Shaping a helical minibinder against a death-on-curing family protein

The surface our binder covered was built mostly from helices, with hydrophobic side chains lying among charged ones and a stretch of strand and loop along one edge. It belonged to a death-on-curing family protein from Cyanophyceae.

The target sequence: MKEPCWVPESAVIAIQEKLIAEQGGVSGIRDAELLSMSLTRPKHLFAYSDSVTLFDLAAVYVYGLAKNYAFIDGNKRIALVVMDVFLRLNGYELVASEEEAVIKINNLVEGIEEQDSIAAWVAANFQELGLE

The starting binder, 71 residues long: MILSDEEIDELVEEAMEMVLEEGSDLSEEEALAIALLAYHEYRRRHGRVSREDSKRFIERFKRRLEREMYR

Co-folded model of the target and the binder:
């Protein structure tokens, strides 16, 4: 596959800031190295795998952001937003209610879902945007 | 839901304001990612928007951004 458009770290930080401003909580990065690792892992999977899909990469974003807790607050919500942004940057969107997506991310954090099951869920619930 | 042209244009301007607030030297990818945050929050507040509205937003935002970068 063609190299996807990655979500820049500056955009992820801006996402956290805006979510906290709207919903409350403590703004800020708890662990900058974990944040960097979370955002680099999808790039590494792409670079070293012959058969990765965009949906696999989305799941890697979600897994790292939701489970590594790099931000002080909002990690699960940031993971959801970043997944949504990543897919749309690359011409796709997830066709799922916000409630369903929150349940999936909660289950991932609790260990009920795994990274591969998130990838399968996205692959079963997407549509193409048809961008030029 | 299907948004009017005015609603799309208003959301594009809101997204553009967010992008400019972040800085003047953002790449196109950075700017679009921030704009998509505005779109995500709009969808959360107002319910799901159609696939066509998503396409319209992204395409209009890209054109608006191109004008800003070449002004």
């Amino acid at each position: 596959m063609k190299e996807p458009c990655w979500v820049p770290e500056s955009a992820v930080i801006a996402i956290q800031e805006k979510l906290i401003a709207e919903q409350g909580g403590v703004s800020g990065i708890r662990d900058a190295e974990l944040l960097s690792m979370s955002l680099t892992r999808p790039k590494h999977l792409f670079a070293y795998s012959d058969s990765v899909t965009l949906f696999d990469l989305a799941a890697v974003y979600v897994y790292g952001l939701a489970k590594n807790y790099a931000f002080i607050d909002g990690n699960k919500r940031i993971a959801l937003v970043v997944m949504d942004v990543f897919l749309r940057l690359n011409g796709y969107e997830l066709v799922a209610s916000e409630e369903e997506a929150v349940i999936k991310i909660n289950n991932l954090v609790e260990g009920i879902e795994e990274q591969d099951s998130i990838a399968a869920w996205v692959a079963a619930n997407f549509q193409e945007l048809g961008l030029e | 839901m299907i948004l009017s042209d005015e609603e799309i244009d208003e959301l594009v301007e809101e997204a553009m304001e967010m992008v400019l607030e972040e800085g003047s030297d953002l790449s196109e990818e950075e700017a679009l990612a921030i704009a998509l945050l505005a779109y995500h929050e709009y969808r959360r507040r107002h319910g799901r928007v159609s696939r066509e509205d998503s396409k319209r937003f992204i395409e209009r935002f890209k054109r608006r951004l191109e004008r800003e970068m070449y002004r």

In that design, the binder's first helix lay against target Lys18, its second crossed the helical face, and its third reached the target's C-terminal stretch. A script chose the changes, making each variant from the best design so far. Every structure and every effect on binding came from prediction, and none from measurement.

We begin with binder Arg45 to Lys, in the second helix, where the arginine had no lasting contact with the target. If tested, this variant was predicted to come out ahead of the starting design. The lysine made no lasting contact in this model either, so the interface offered no explanation. Lys45 was carried forward.

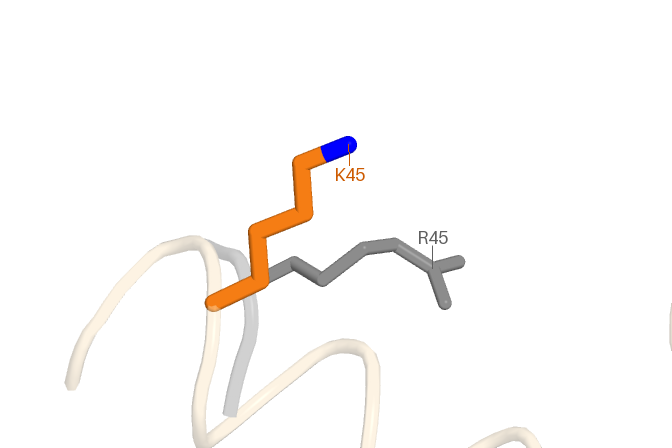
Arg45 to Lys, with the old side chain gray and the new one orange; target residues, blue in these close-ups, are too distant to be drawn here. Here and below, any dashes link polar atoms that lie close in one sampled model; the text counts only contacts that most of the models share.

Next door came binder Arg44 to Asn. The arginine had rested against target Glu98. With Asn44 installed, the model expected a binder equivalent to the best design so far, and Arg44 stayed. Asparagine kept that contact and added a hydrogen bond to Glu98, while binder Leu37 picked up target Val81. A neutral hydrogen-bonding group could apparently stand in for the positive charge.

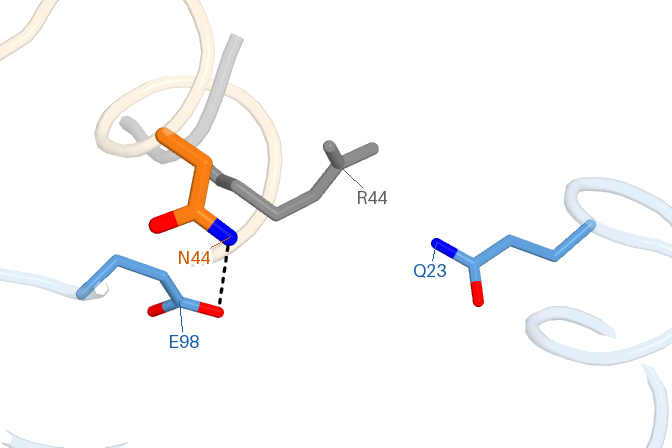
Arg44 to Asn, with target Gln23 and Glu98.

Binder Leu36 to Val and Glu59 to Pro arrived together. Leu36, in the second helix, had nestled against target Val85, Arg88 and Leu89; Glu59, in the third, only grazed target Leu131 and Glu132. Predicted affinity afterwards stood far below that of the best design so far. The model could no longer place the binder reliably. Valine has less reach than leucine and proline disrupts helices, so either change, or both, could have been responsible.

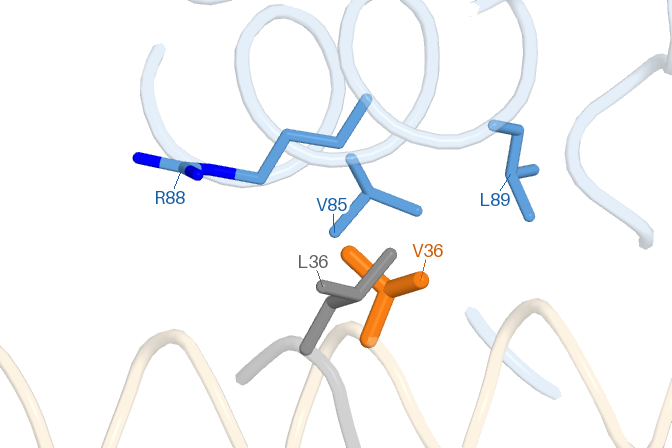
Leu36 to Val, with target Val85, Arg88 and Leu89.

Then came binder Ser54 to Thr, in the third helix. The serine had hydrogen-bonded to target Arg88 and Glu93 and touched Leu129. In the prediction, this variant looked like a better binder than the best design so far. Threonine gave up the bond to Arg88, kept the one to Glu93, and fitted against both residues as well as Leu129. Binder Arg51 also gained a hydrogen bond to the backbone of target Glu128. The extra methyl group probably filled space while the hydroxyl went on working. Thr54 was kept.

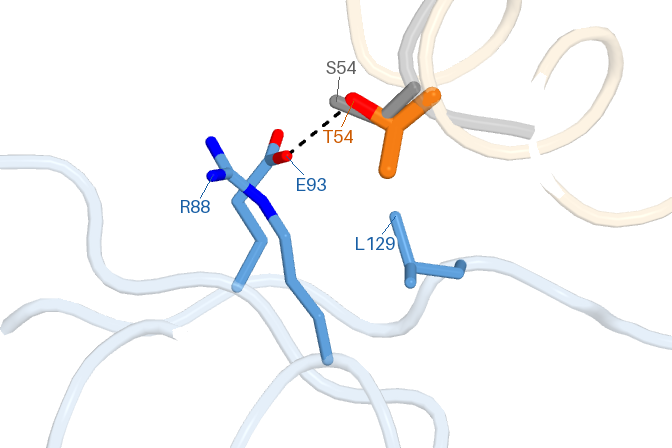
Ser54 to Thr, with target Arg88, Glu93 and Leu129.

Binder Glu29 to Asp shortened a side chain in the second helix that had just brushed target Pro8. Carrying Asp29, the design was probably a weaker binder than the best so far, according to the model. Aspartate skimmed target Cys5 and Leu89 instead. Binder Arg43 gained a salt bridge to target Asp84, but binder Ile34 lost target Ala14. The shorter side chain may have held its charge uncomfortably near hydrophobic surface.

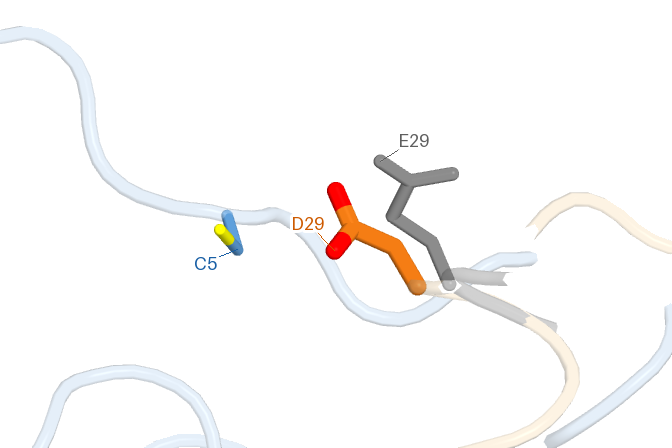
Glu29 to Asp, with target Cys5.

In the third helix we turn to binder Lys55 to Arg. The lysine had lain against target Gly130 and Leu131, hydrogen-bonding to the Gly130 backbone. If tested, the variant was expected to come out level with the best design so far. Arginine kept Leu131 and bonded to the backbone of Leu129 instead, while binder Arg43 formed a salt bridge with target Glu98. This seemed an even trade of backbone partners, and Lys55 remained.

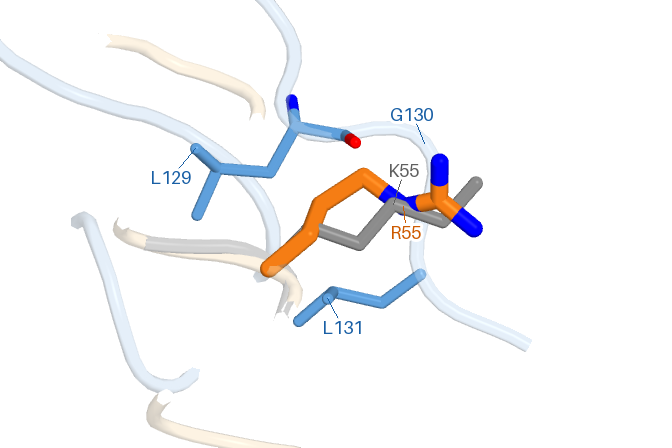
Lys55 to Arg, with target Leu129, Gly130 and Leu131.

Binder Glu29 to Gln revisited the glutamate that brushed target Pro8, removing its charge at the same length. With Gln29 installed, the binder was predicted to be equivalent to the best design so far, so Glu29 stayed. Glutamine settled against target Cys5 and hydrogen-bonded to the backbone of Trp6. Taken with the aspartate, this suggested that length mattered more here than charge.

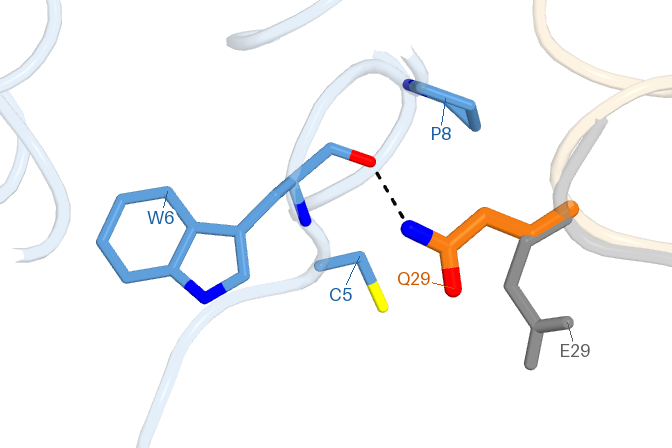
Glu29 to Gln, with target Cys5, Trp6 and Pro8.

Next was binder His40 to Lys, in the second helix. The histidine had sat against target Val81 and Asp84, with a hydrogen bond to Asp84. Computed affinity after this change stood far below that of the best design so far. Lysine kept Val81 but abandoned Asp84 for a salt bridge with target Glu98. Some contacts formed elsewhere, but binder Glu21, Ile34 and Tyr39 lost their holds on target Lys18, Ala14 and Arg88, respectively. The compact ring had probably supplied both shape and a well-aimed hydrogen bond, which a flexible charged chain could not replace.

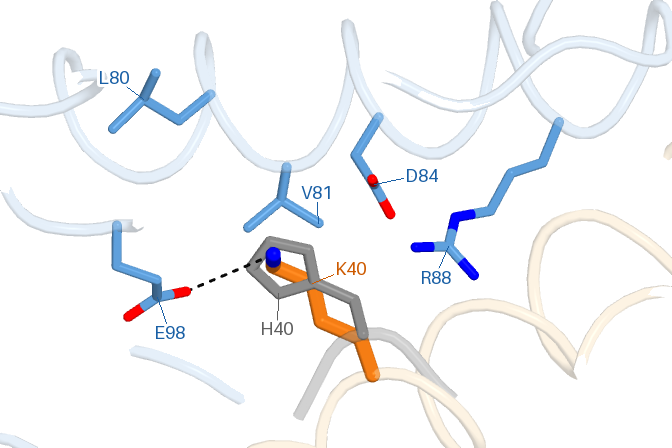
His40 to Lys, with target Leu80, Val81, Asp84, Arg88 and Glu98.

Binder Arg44 to His again replaced the arginine resting on target Glu98. This variant looked, in the model, like a worse binder than the best design so far. Histidine hydrogen-bonded to Glu98 but no longer lay snugly against it. Binder Ile34 lost target Ala14, and binder Lys45 lost a salt bridge it had by then formed with target Glu22. Since asparagine had been tolerated, an awkward fit of the ring was a likelier cause than the missing charge.

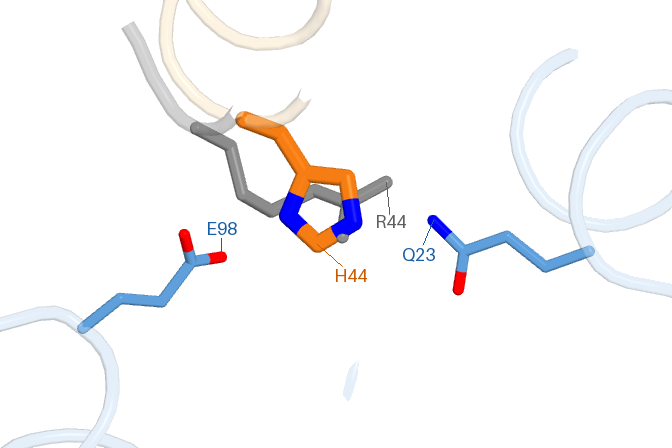
Arg44 to His, with target Gln23 and Glu98.

Binder Arg43 to Lys altered a residue that hydrogen-bonded to the backbone of target Ala96 and sat near the similarly charged target Arg88. Carrying Lys43, the binder was predicted to be no different from the best design so far, and Arg43 stayed. Lysine remained near Arg88 but lost the hydrogen bond, and some binder contacts with target Ala14 and Lys18 slipped away too. The contacts did not explain why those losses went unpunished.

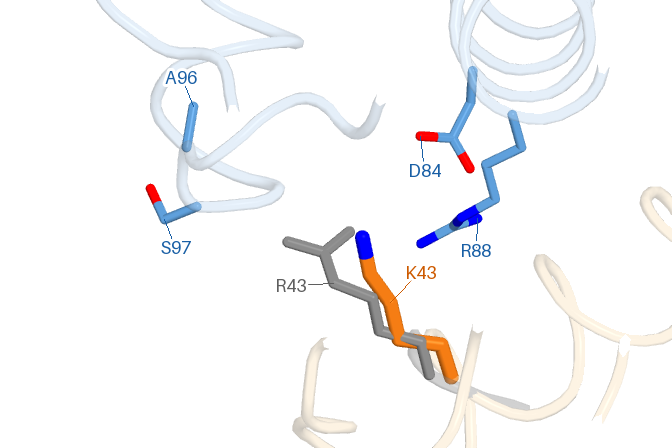
Arg43 to Lys, with target Asp84, Arg88, Ala96 and Ser97.

Then came binder Glu41 to Gln, where the glutamate had only lightly touched target Leu19, Gln23 and Val81. If tested, it should have come out level with the best design so far, by the model's estimate. Glutamine hydrogen-bonded to target Glu22, and binder Arg44 gained a salt bridge to target Glu98. An amide suits an acidic neighbour, but such polar contacts may only have replaced bonds to water. Glu41 stayed.

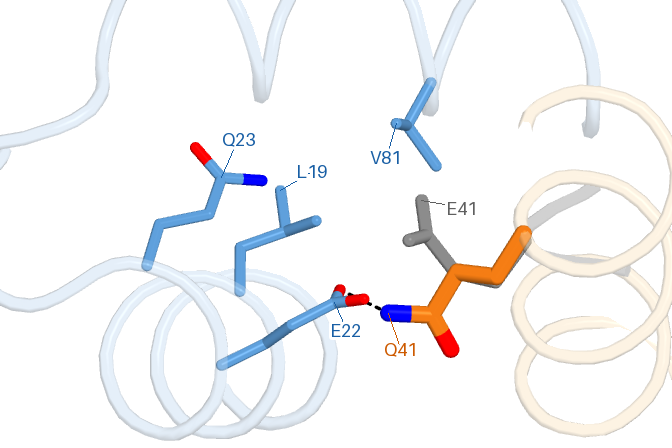
Glu41 to Gln, with target Leu19, Glu22, Gln23 and Val81.

Binder Leu36 to Pro returned to the leucine seated against target Val85, Arg88 and Leu89. With Pro36 installed, the design was predicted to be far inferior to the best so far. No dependable bound arrangement emerged. Proline lacks both leucine's reach and the backbone hydrogen a helix needs, so lost packing and a distorted helix were both plausible causes.

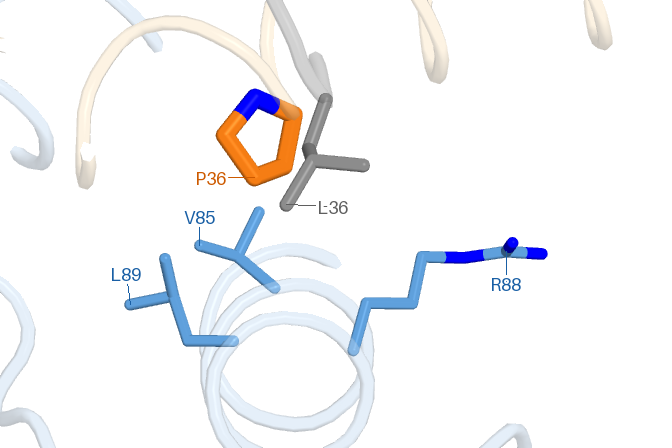
Leu36 to Pro, with target Val85, Arg88 and Leu89.

About a turn earlier in that helix came binder Ala33 to Ser. The alanine had made glancing contact with target Pro8, Ala11, Val85 and Leu89. Modelled affinity after this change stood above that of the best design so far. Serine kept those light touches and extended them to target Val7 and Ile15, while binder Arg43 gained a salt bridge to target Glu98. A little more volume may have suited the hollow, although the hydroxyl showed no hydrogen bond to the target that would account for the gain. Ser33 was carried forward.

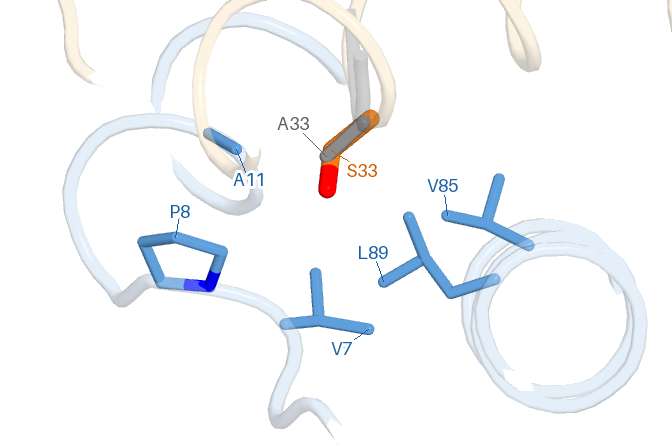
Ala33 to Ser, with target Val7, Pro8, Ala11, Val85 and Leu89.

On this new background, binder Lys55 to Arg came up again, with the lysine still touching target Gly130 and Leu131 and bonded to the Gly130 backbone. The modelled variant looked like neither a better nor a worse binder than the best design so far, and it was set aside. This time arginine kept only the Leu131 contact, suggesting that the backbone bond contributed little.

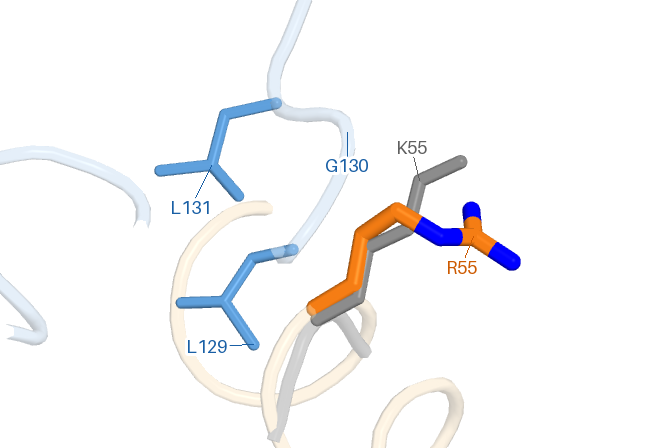
Lys55 to Arg, with target Leu129, Gly130 and Leu131.

Binder Leu37 to Tyr was then paired with Lys55 to Arg. Leu37, in the second helix, had leaned on target Ile15, Lys18 and Leu19, while Lys55 met target Gly130 and Leu131 as before. Carrying both changes, the design was predicted to be a stronger binder than the best so far, and both were kept.

Tyrosine preserved the leucine's partners, reached target Val81 and hydrogen-bonded to the backbone of Leu19. Arg55 touched Leu131 and bonded to the Leu129 backbone. Elsewhere, binder His40 gained target Leu80, binder Met18 formed a backbone hydrogen bond with target Lys18, and binder Glu41 drew away from target Leu19 and the like-charged Glu22. Because Arg55 alone had just made no difference, the gain probably came from the tyrosine, whose ring could span hydrophobic surface while its hydroxyl found a polar partner.

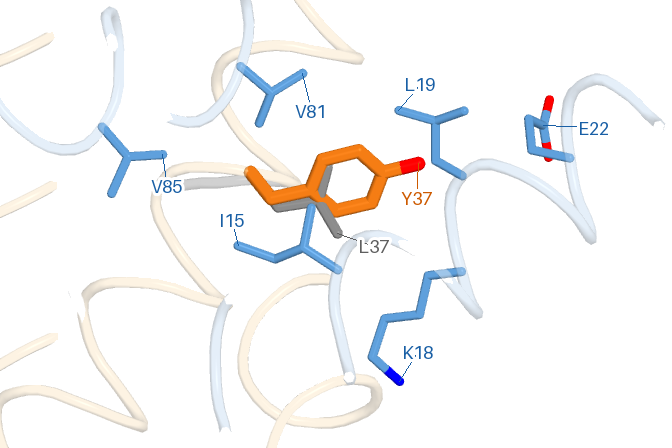
Leu37 to Tyr, with target Ile15, Lys18, Leu19, Glu22, Val81 and Val85.

Another pair combined binder Met18 to Leu with Glu29 to Gln. Met18, in the first helix, had lain along target Lys18 and bonded to it through the backbone; Glu29 rested on target Pro8. If tested, this variant was expected to finish level with the best design so far, and neither change was adopted. Leucine reproduced the methionine's contacts, and glutamine again found target Cys5 and the Trp6 backbone. Both sites appeared to accept a close chemical relative.

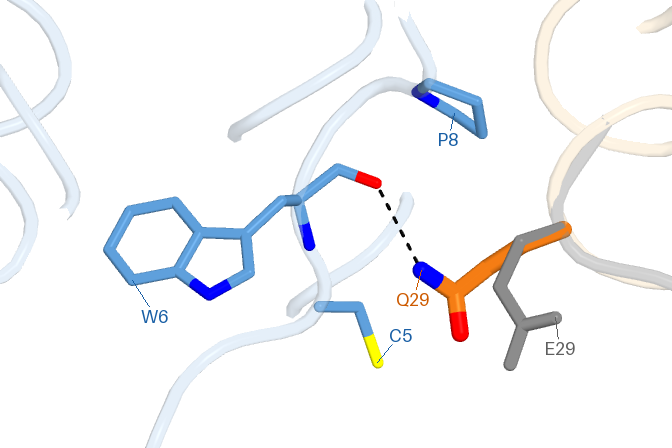
Glu29 to Gln, with target Cys5, Trp6 and Pro8.

Binder Ser33 to Trp put a large ring where serine had lightly touched target Val7, Pro8, Ala11, Ile15, Val85 and Leu89. With Trp33 installed, the model expected a binder far inferior to the best design so far. Tryptophan pressed against most of those residues and reached target Val82 and Phe86. However, binder Tyr37 lost its bond to the target Leu19 backbone, binder His40 lost target Leu80, and binder Glu41 and Arg44 came near like charges. The ring probably wedged the helix out of position, costing more than its own packing earned.

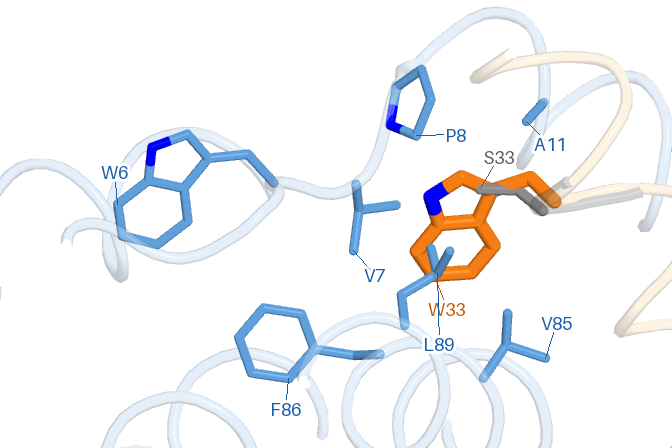
Ser33 to Trp, with target Trp6, Val7, Pro8, Ala11, Val85, Phe86 and Leu89.

Binder Glu66 to Arg reversed a charge in the third helix, at a residue with no persistent target contact. Predicted affinity afterwards stood level with that of the best design so far. Arginine found no partner either, presumably being too remote to matter, and Glu66 stayed.

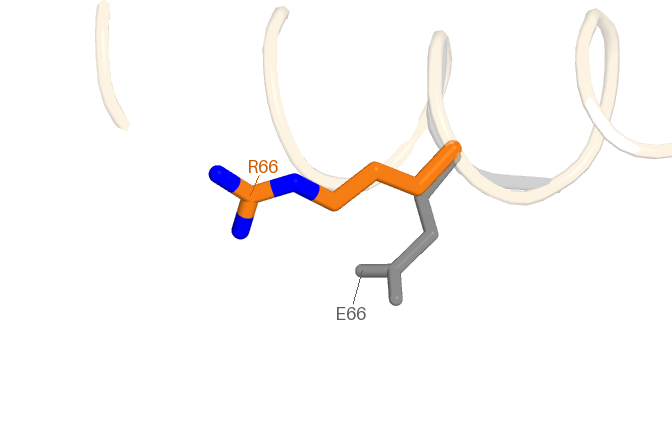
Glu66 to Arg, with no target residue near enough to be drawn.

The best design overall therefore carried Ala33 to Ser, Leu37 to Tyr, Arg45 to Lys, Ser54 to Thr and Lys55 to Arg. It was predicted to bind far better than the starting design, and its interface was modelled with confidence.

Its sequence: MILSDEEIDELVEEAMEMVLEEGSDLSEEEALSIALYAYHEYRRKHGRVSREDTRRFIERFKRRLEREMYR

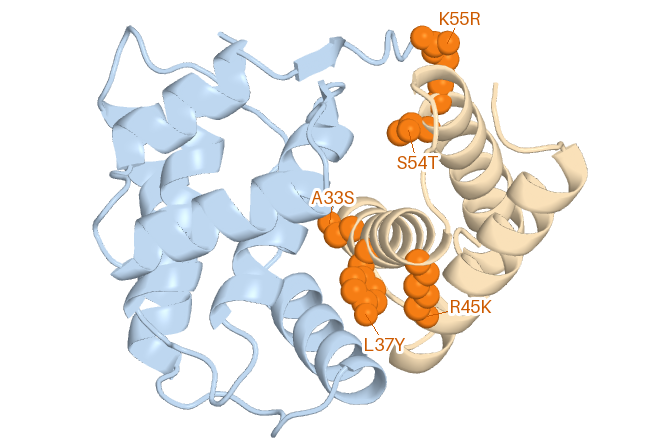
The whole final complex, with the target pale blue, the binder pale orange and the side chains that differ from the start as orange spheres.

So what did this target want? The predictions favored an intact second helix carrying the interface: leucine at binder position 36 against target Val85, Arg88 and Leu89, tyrosine at 37 across target Ile15, Lys18, Leu19 and Val81, and histidine at 40 bonded to target Asp84. Binder position 33 called for something small, with serine preferred. In the third helix, threonine at 54 offered packing and a hydrogen bond to target Glu93. Lysine was favored at binder position 45, where it ended up paired with target Glu22, while conservative swaps at 41, 43 and 55 mattered little.

The predictions argued against proline at binder position 36, bulk at 33, lysine at 40, histidine at 44 and aspartate at 29. Above all, they disfavored gaining a contact at one site at the price of unseating the rest of the helix.